The target is a putative zinc ribbon domain-containing protein from Bacteroidota. Its binding site combines loops with parts of helices, and the binder is a 125-residue nanobody.

Target sequence: MENKIICQSCGMPLDTEAVKGTEKNGLKSNEYCKYCYEDGTFKNPKMNLEDMENNVKNQMKKLELHEYAIQKAVNILPALKRWKSN

Starting nanobody: QVQLVESGGGSVQAGGSLRLSCAASGRTFEEFFMAWFRQAPGKERENVAVILAASYWAYYAESVKGRFTISRDNAKNTVYLQMNSLKPEDTAVYYCAARPAFVLDTDPKDDSYYWGQGTQVTVSS

In silico complex, binder last:
């Protein structure tokens, strides 16, 4: 299995340093993107899973992406670290 | 606050290839989702491909999947569309477009794409 790194909050690929969020010490996160996570905390701390599903859907619709791609991106969210029940 | 200039359009026979380029000027290239759209005569403009901000990850329209590749060179502030196995149905004006990534604010005015002027692609049979 090739290790694909995606944001464990919103599913954004973390394939460059520029897309990564930051930890409290300023180092880049290997788990969360800059749109969700900064200085070791979530920028959207009040969101639950349903809120994030709607946010991803709305952002991808604004990009005018195909409905199939949107549904696939939304369907992976429940399995991400931030949202799974642990 | 981004200007987009397309190039690389032209005429080609069916089955041929073209590579479109879009040079972006302005300071925030990496902060934008970059996209290619196209508009054929008498048809509505449609999304062809999107490449995510600060990323190499891309999405494609089903009609071009496997034939077209969007890519970006952040050092050159340039996005490309490699178009292979061209068909007459691909004839259109192709537009480069950009929009800010992950705008979480509810103000709809900031949700618009910035657009280039377009480049003509003509595919003859």
């Amino acid at each position: 299995m090739e290790n694909k790194i995606i944001c464990q909050s919103c599913g954004m690929p973390l394939d460059t340093e520029a897309v990564k969020g930051t930890e409290k010490n300023g180092l880049k996160s290997n788990e969360y993107c800059k749109y969700c996570y900064e200085d070791g905390t979530f920028k959207n701390p009040k969101m639950n899973l349903e809120d994030m599903e709607n946010n991803v859907k709305n952002q991808m619709k604004k990009l005018e992406l195909h409905e199939y791609a949107i549904q696939k991106a939304v369907n992976i969210l429940p399995a991400l670290k931030r949202w799974k029940s642990n | 606050q981004v200007q987009l200039v397309e190039s690389g359009g032209g005429s080609v026979q069916a089955g041929g290839s073209l590579r479109l380029s879009c040079a972006a000027s302005g300071r925030t290239f990496e902060e934008f989702f970059m996209a290619w759209f196209r508009q054929a005569p008498g048809k509505e403009r449609e999304n062809v491909a999107v490449i995510l901000a600060a990323s190499y990850w891309a999405y494609y329209a089903e009609s071009v999947k496997g034939r077209f590749t969007i890519s970006r060179d952040n050092a050159k502030n340039t996005v490309y569309l490699q178009m292979n196995s061209l068909k007459p149905e691909d004839t259109a004006v192709y537009y480069c477009a950009a929009r800010p990534a992950f705008v979480l604010d509810t103000d709809p005015k900031d949700d618009s794409y910035y657009w280039g002027q377009g480049t003509q692609v003509t595919v003859s049979s």

Numbering runs sequentially along each chain, not by an antibody scheme. All structures and binding effects described here are computed predictions, not laboratory measurements.

At the start, the nanobody's CDR2 lies along the target from Pro13 to Val19, while CDR3 meets the target's Tyr35, Gln59, Lys62 and Leu63. Each trial mutates the baseline, the best nanobody so far, and only an improvement replaces it.

Trial 1 combines Ala54Ser and Val103Asp. In CDR2, Ala54 makes a backbone hydrogen bond to target Thr16 and rests against Ala18 and Val19, while Val103 in CDR3 has no lasting contact. The pair is predicted to be helpful and becomes the baseline. Ser54 adds a hydrogen bond to target Lys34, which also gains a salt bridge from binder Glu31, although binder Asp111 loses its bridge to target Lys62. Asp103 finds no partner, so the bonds to Lys34 are a plausible cause, but neither mutation is tested alone.

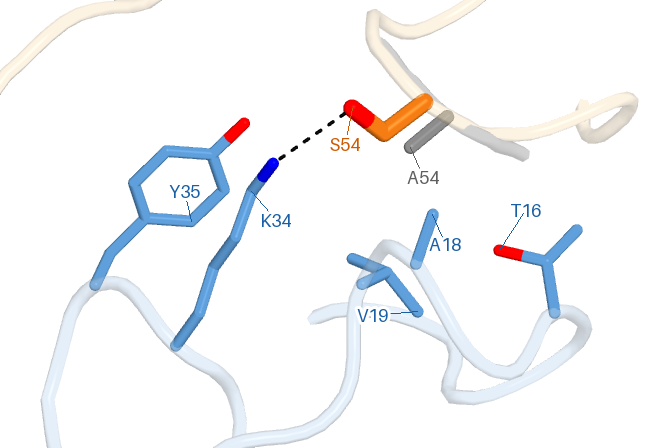
Ala54Ser near target Thr16, Ala18, Val19 and Lys34, with the old side chain gray, the new one orange and target residues blue. Throughout, dashed lines are the polar contacts of just the one model drawn; the description keeps to bonds found in a majority of the models.

Trial 2 makes Ala53Trp in CDR2, where the alanine just grazes target Tyr35. This is predicted to destabilize the complex severely. The tryptophan reaches target Met12 and Pro13, but binder Ser54 lets go of Ala18 and Lys34, and binder Tyr56 leaves Thr16. The large ring probably pushes its neighbours out of place.

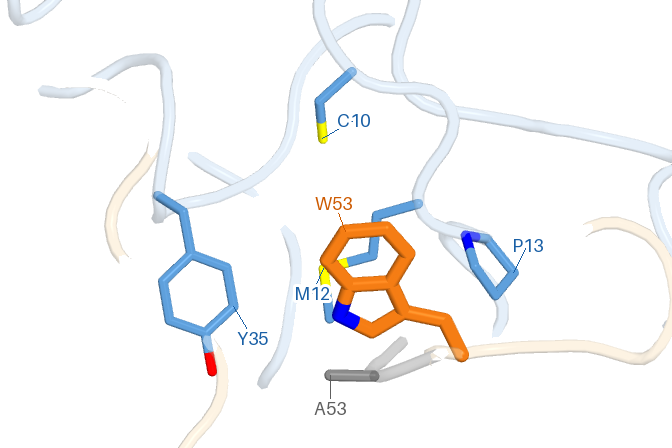
Ala53Trp by target Met12, Pro13 and Tyr35, with the old binder overlaid on the new pose.

Trial 3 tests Asp111Gly in CDR3, at a residue that now has no stable target contact. The mutation is predicted to be harmless but no better, so the baseline stays. Glycine makes no contact either, and there is presumably little to lose.

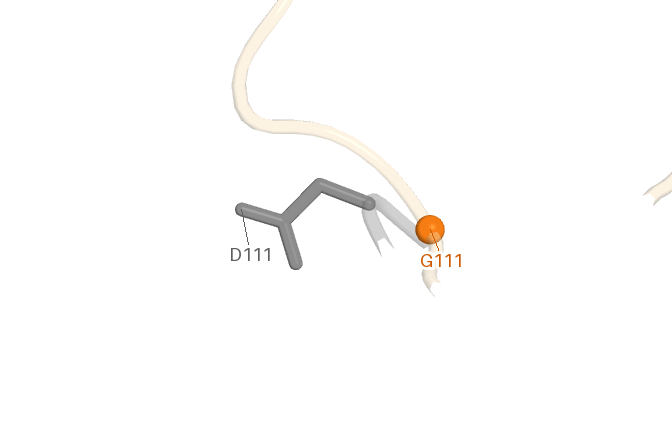
Asp111Gly, with no target residue near enough to draw.

Trial 4 pairs Ala101Tyr with Leu104Phe in CDR3. Ala101 sits against target Tyr35, and Leu104 skims a patch including Met52, Asn55 and Gln59. Together they are predicted to be harmful. Tyr101 touches target Met12 and Tyr35, and Phe104 settles against Cys10, Met52, Asn55, Val56 and Gln59. However, binder Ser54 loses its bond to Lys34, and binder Ala61 leaves target His66. The added bulk may gain local packing at the expense of fit elsewhere.

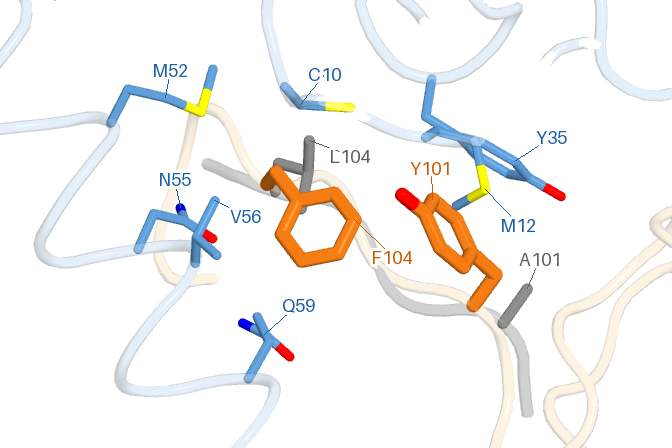
Leu104Phe and Ala101Tyr among target Cys10, Met12, Tyr35, Met52, Asn55, Val56 and Gln59.

Trial 5 reverses a CDR3 charge with Asp105Lys, where the aspartate touches target Asn44. The change is predicted to be tolerated, without benefit, and is not kept. Lys105 has no steady partner, while binder Asp111 regains its bridge to target Lys62. The Asn44 contact appears dispensable.

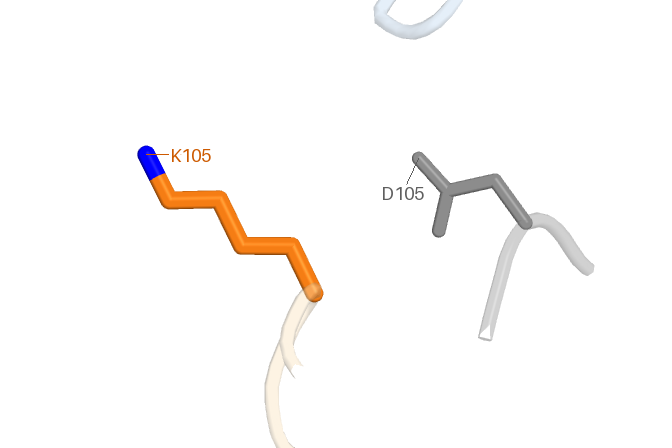
Asp105Lys, with the old binder overlaid on the new pose and no target residue within drawing range.

Trial 6 joins Ala53Trp to Arg99Leu. Ala53 lightly touches target Tyr35, and Arg99 in CDR3 lies against target Lys62 despite their shared positive charge. The combination is predicted to be very damaging. No reliable pose emerges, so contacts cannot explain it, although Ala53Trp alone may suffice given trial 2.

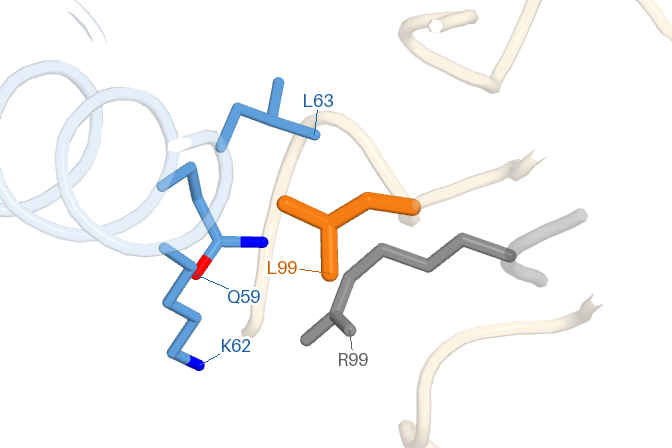
Arg99Leu beside target Gln59, Lys62 and Leu63.

In trial 7, Phe33Asp replaces a CDR1 ring that leans on target Leu63. It is predicted to destabilize the complex. Asp33 still touches Leu63, but packing rearranges nearby, and binder Glu31 and Ser55 lose their bonds to target Lys34 and Asp15, respectively. A carboxylate is costly to strip of water and probably suits this leucine poorly.

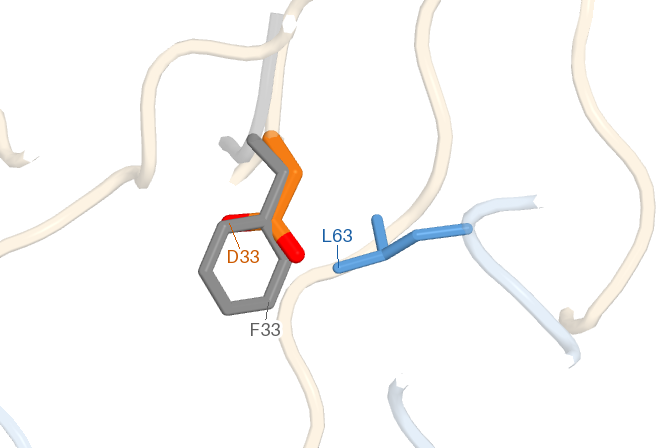
Phe33Asp next to target Leu63.

Trial 8 introduces Arg99Pro, removing the arginine beside target Lys62. The mutation is predicted to be strongly harmful. Pro99 touches target Leu63 and new hydrogen bonds form elsewhere, but binder Glu31, Trp57 and Ala61 lose contact with Lys34, Lys4 and His66, respectively. Proline's constrained backbone may distort CDR3 enough to outweigh any relief of charge repulsion.

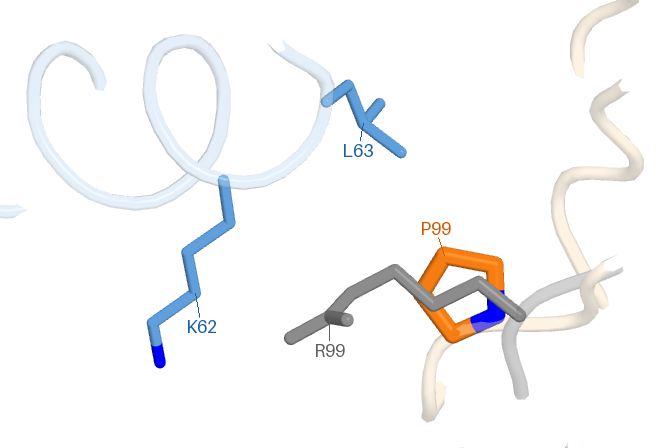
Arg99Pro beside target Lys62 and Leu63.

Trial 9 combines Trp57Asp and Asp105Met. Trp57 in CDR2 covers target Lys4 and Pro13 and makes a backbone hydrogen bond to Asp15, while binder Asp105 touches Asn44. The pair is predicted to be highly damaging, and the binder cannot be placed with confidence. Since position 105 tolerates lysine, suspicion falls on trading the broad ring for a negative charge near target Asp15.

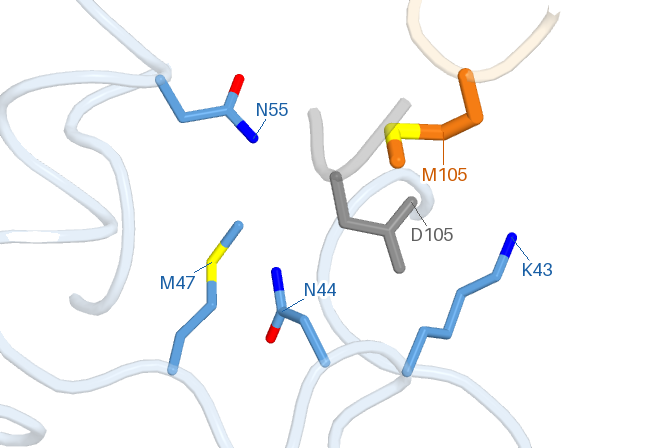
Asp105Met overlaid on the earlier pose, near target Lys43, Asn44, Met47 and Asn55.

Trial 10 brings Ser54Tyr and Pro100Leu. Ser54 contacts target Thr16, Ala18, Val19 and Lys34, whereas Pro100 in CDR3 has no persistent contact. These mutations are predicted to stabilize the complex, and both are carried forward. Tyr54 keeps the Thr16 bond and spreads across Ala18, Val19, Lys34 and Tyr35, though binder Glu31 loses its salt bridge and Trp57 its backbone bond. Wider packing may explain the gain, but Leu100, still without a partner, could help by reshaping its loop.

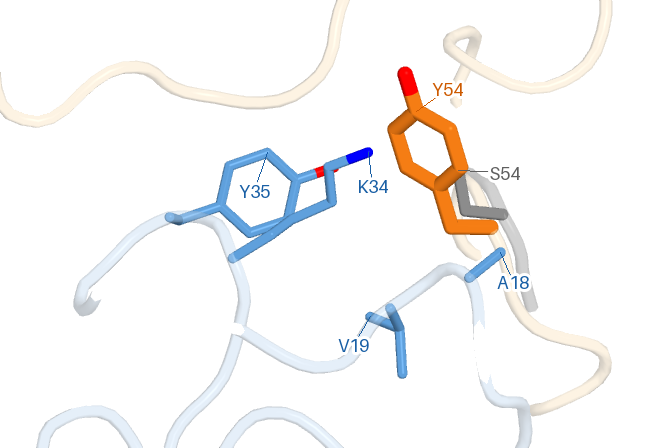
Ser54Tyr against target Ala18, Val19, Lys34 and Tyr35.

Trial 11 makes Ala101Tyr alone, at the alanine resting on target Tyr35. It is predicted to be advantageous and joins the baseline. Tyr101 lies against Tyr35 and Gln59 and hydrogen-bonds to Asn55. Binder Phe33 now reaches Tyr35, and binder Phe102 gains a backbone bond to Gln59. A ring with a polar tip seems well suited to this aromatic and amide surface. Leu104Phe may therefore be the problem in trial 4, although the baseline also differs.

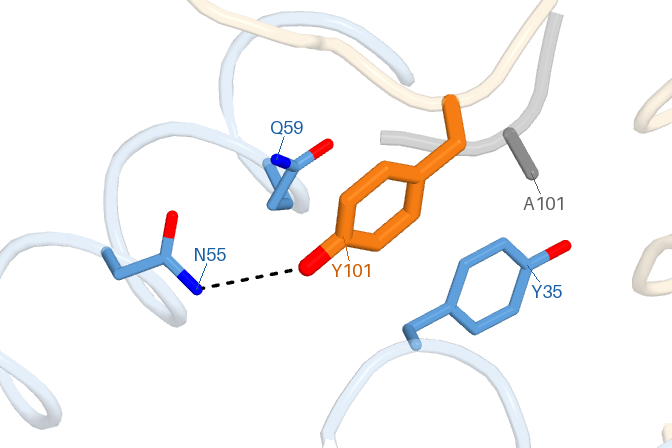
Ala101Tyr among target Tyr35, Asn55 and Gln59.

Trial 12 tests Ala53Gln, where alanine brushes target Val19 and Tyr35. The substitution is predicted to be very harmful. Glutamine hydrogen-bonds to Tyr35, but binder Phe33 loses that residue and binder Tyr101 loses its bond to Asn55. Taken with the tryptophan result, this suggests that position 53 has room only for a small side chain.

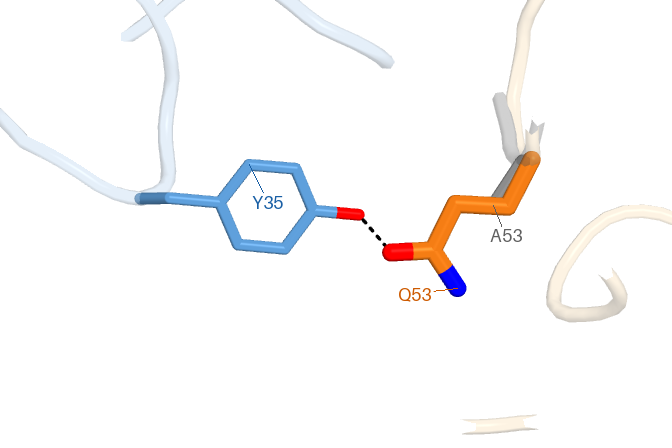
Ala53Gln beside target Tyr35.

Trial 13 pairs Trp57Thr with Phe102Val. Trp57 lies over target Lys4 and Pro13, and Phe102 touches target Lys62 while its backbone bonds to Gln59. The result is predicted to be damaging. Thr57 retains Pro13 and hydrogen-bonds to Lys4 and Asp15, while Val102 keeps the backbone bond but loses Lys62. New polar bonds apparently fail to repay the lost aromatic packing, though the two effects cannot be separated.

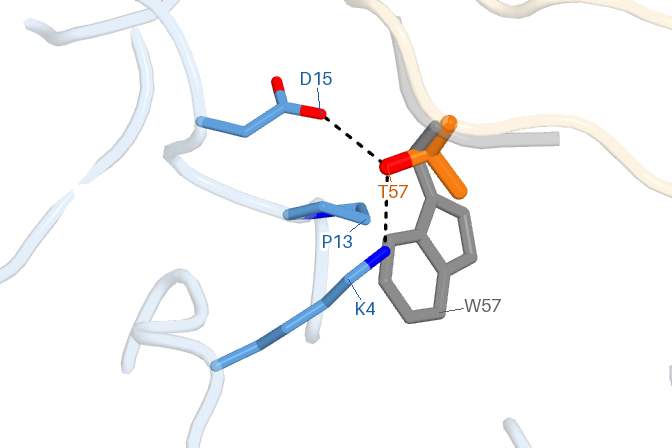
Trp57Thr near target Lys4, Pro13 and Asp15.

In trial 14, Phe33Leu accompanies Asp111Ser. Phe33 spans target Tyr35 and Leu63, and Asp111 forms a salt bridge with target Lys62 in this baseline. The pair is predicted to destabilize the complex greatly. Leu33 reaches only Leu63, Ser111 has no steady contact, and binder residues 101 and 102 lose their hold on Asn55 and Gln59. Either mutation could be responsible, since trial 3 removes Asp111 only when its bridge is absent.

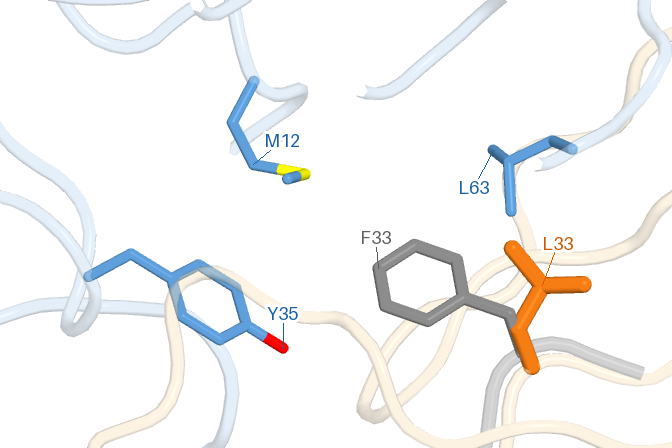
Phe33Leu with target Met12, Tyr35 and Leu63.

Trial 15 introduces Tyr54Asp and Phe102Glu. Tyr54 contacts target Thr16, Ala18, Val19 and Lys34, and Phe102 contacts Gln59 and Lys62. These acids are predicted to be severely damaging. Asp54 forms a salt bridge with Lys34, but Glu102 has no stable contact, the pose shifts, and binder Tyr101 loses its bond to Asn55. The target's lysines may be better served by rings along their hydrocarbon stems, though neither mutation is isolated.

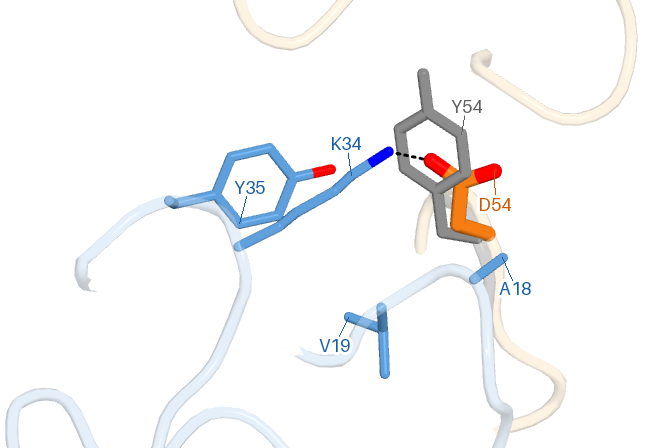
Tyr54Asp against target Ala18, Val19, Lys34 and Tyr35.

Trial 16 makes Tyr101Ser, at the tyrosine touching target Tyr35, Asn55 and Gln59. It is predicted to be harmful. Serine hydrogen-bonds to Tyr35 but reaches neither of the others, and binder Phe102 loses its bond to Gln59. A hydroxyl seems insufficient without the ring's reach and surface.

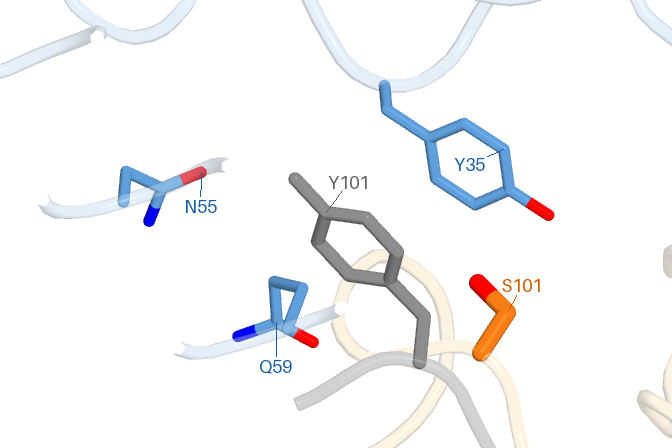
Tyr101Ser among target Tyr35, Asn55 and Gln59.

The best design comes from trial 11 and is predicted to bind far better than the start. It carries Ala54Tyr, Pro100Leu, Ala101Tyr and Val103Asp.

Final nanobody: QVQLVESGGGSVQAGGSLRLSCAASGRTFEEFFMAWFRQAPGKERENVAVILAYSYWAYYAESVKGRFTISRDNAKNTVYLQMNSLKPEDTAVYYCAARLYFDLDTDPKDDSYYWGQGTQVTVSS

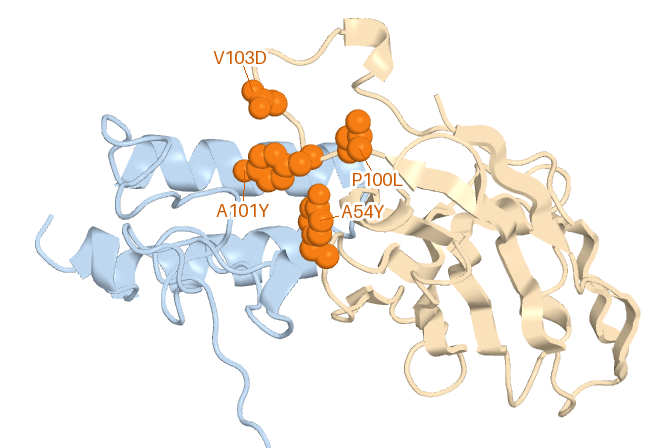
The final complex, with the target pale blue, the binder pale orange and side chains differing from the start as orange spheres.

For this target, the predictions favor aromatic packing edged with polar bonds. In CDR2, that means Tyr54 over the target's Ala18, Val19 and Lys34, Trp57 over Lys4 and Pro13, and hydrogen bonds to Asp15 and Thr16. In CDR1, Phe33 spans target Tyr35 and Leu63. In CDR3, Tyr101 meets target Tyr35, Asn55 and Gln59, while Phe102 and Asp111 engage Lys62. Binder Tyr59, Tyr113 and the framework residues facing target Glu64 and Leu65 also make contacts but remain untested.

The predictions also favor keeping binder position 53 small, and avoiding proline at 99, aspartate at 33 and serine at 101. Small or acidic replacements for the rings at 54, 57 and 102 look unfavorable too, though that evidence comes from paired mutations. A new hydrogen bond or salt bridge is seldom predicted to help when it costs the surrounding aromatic packing.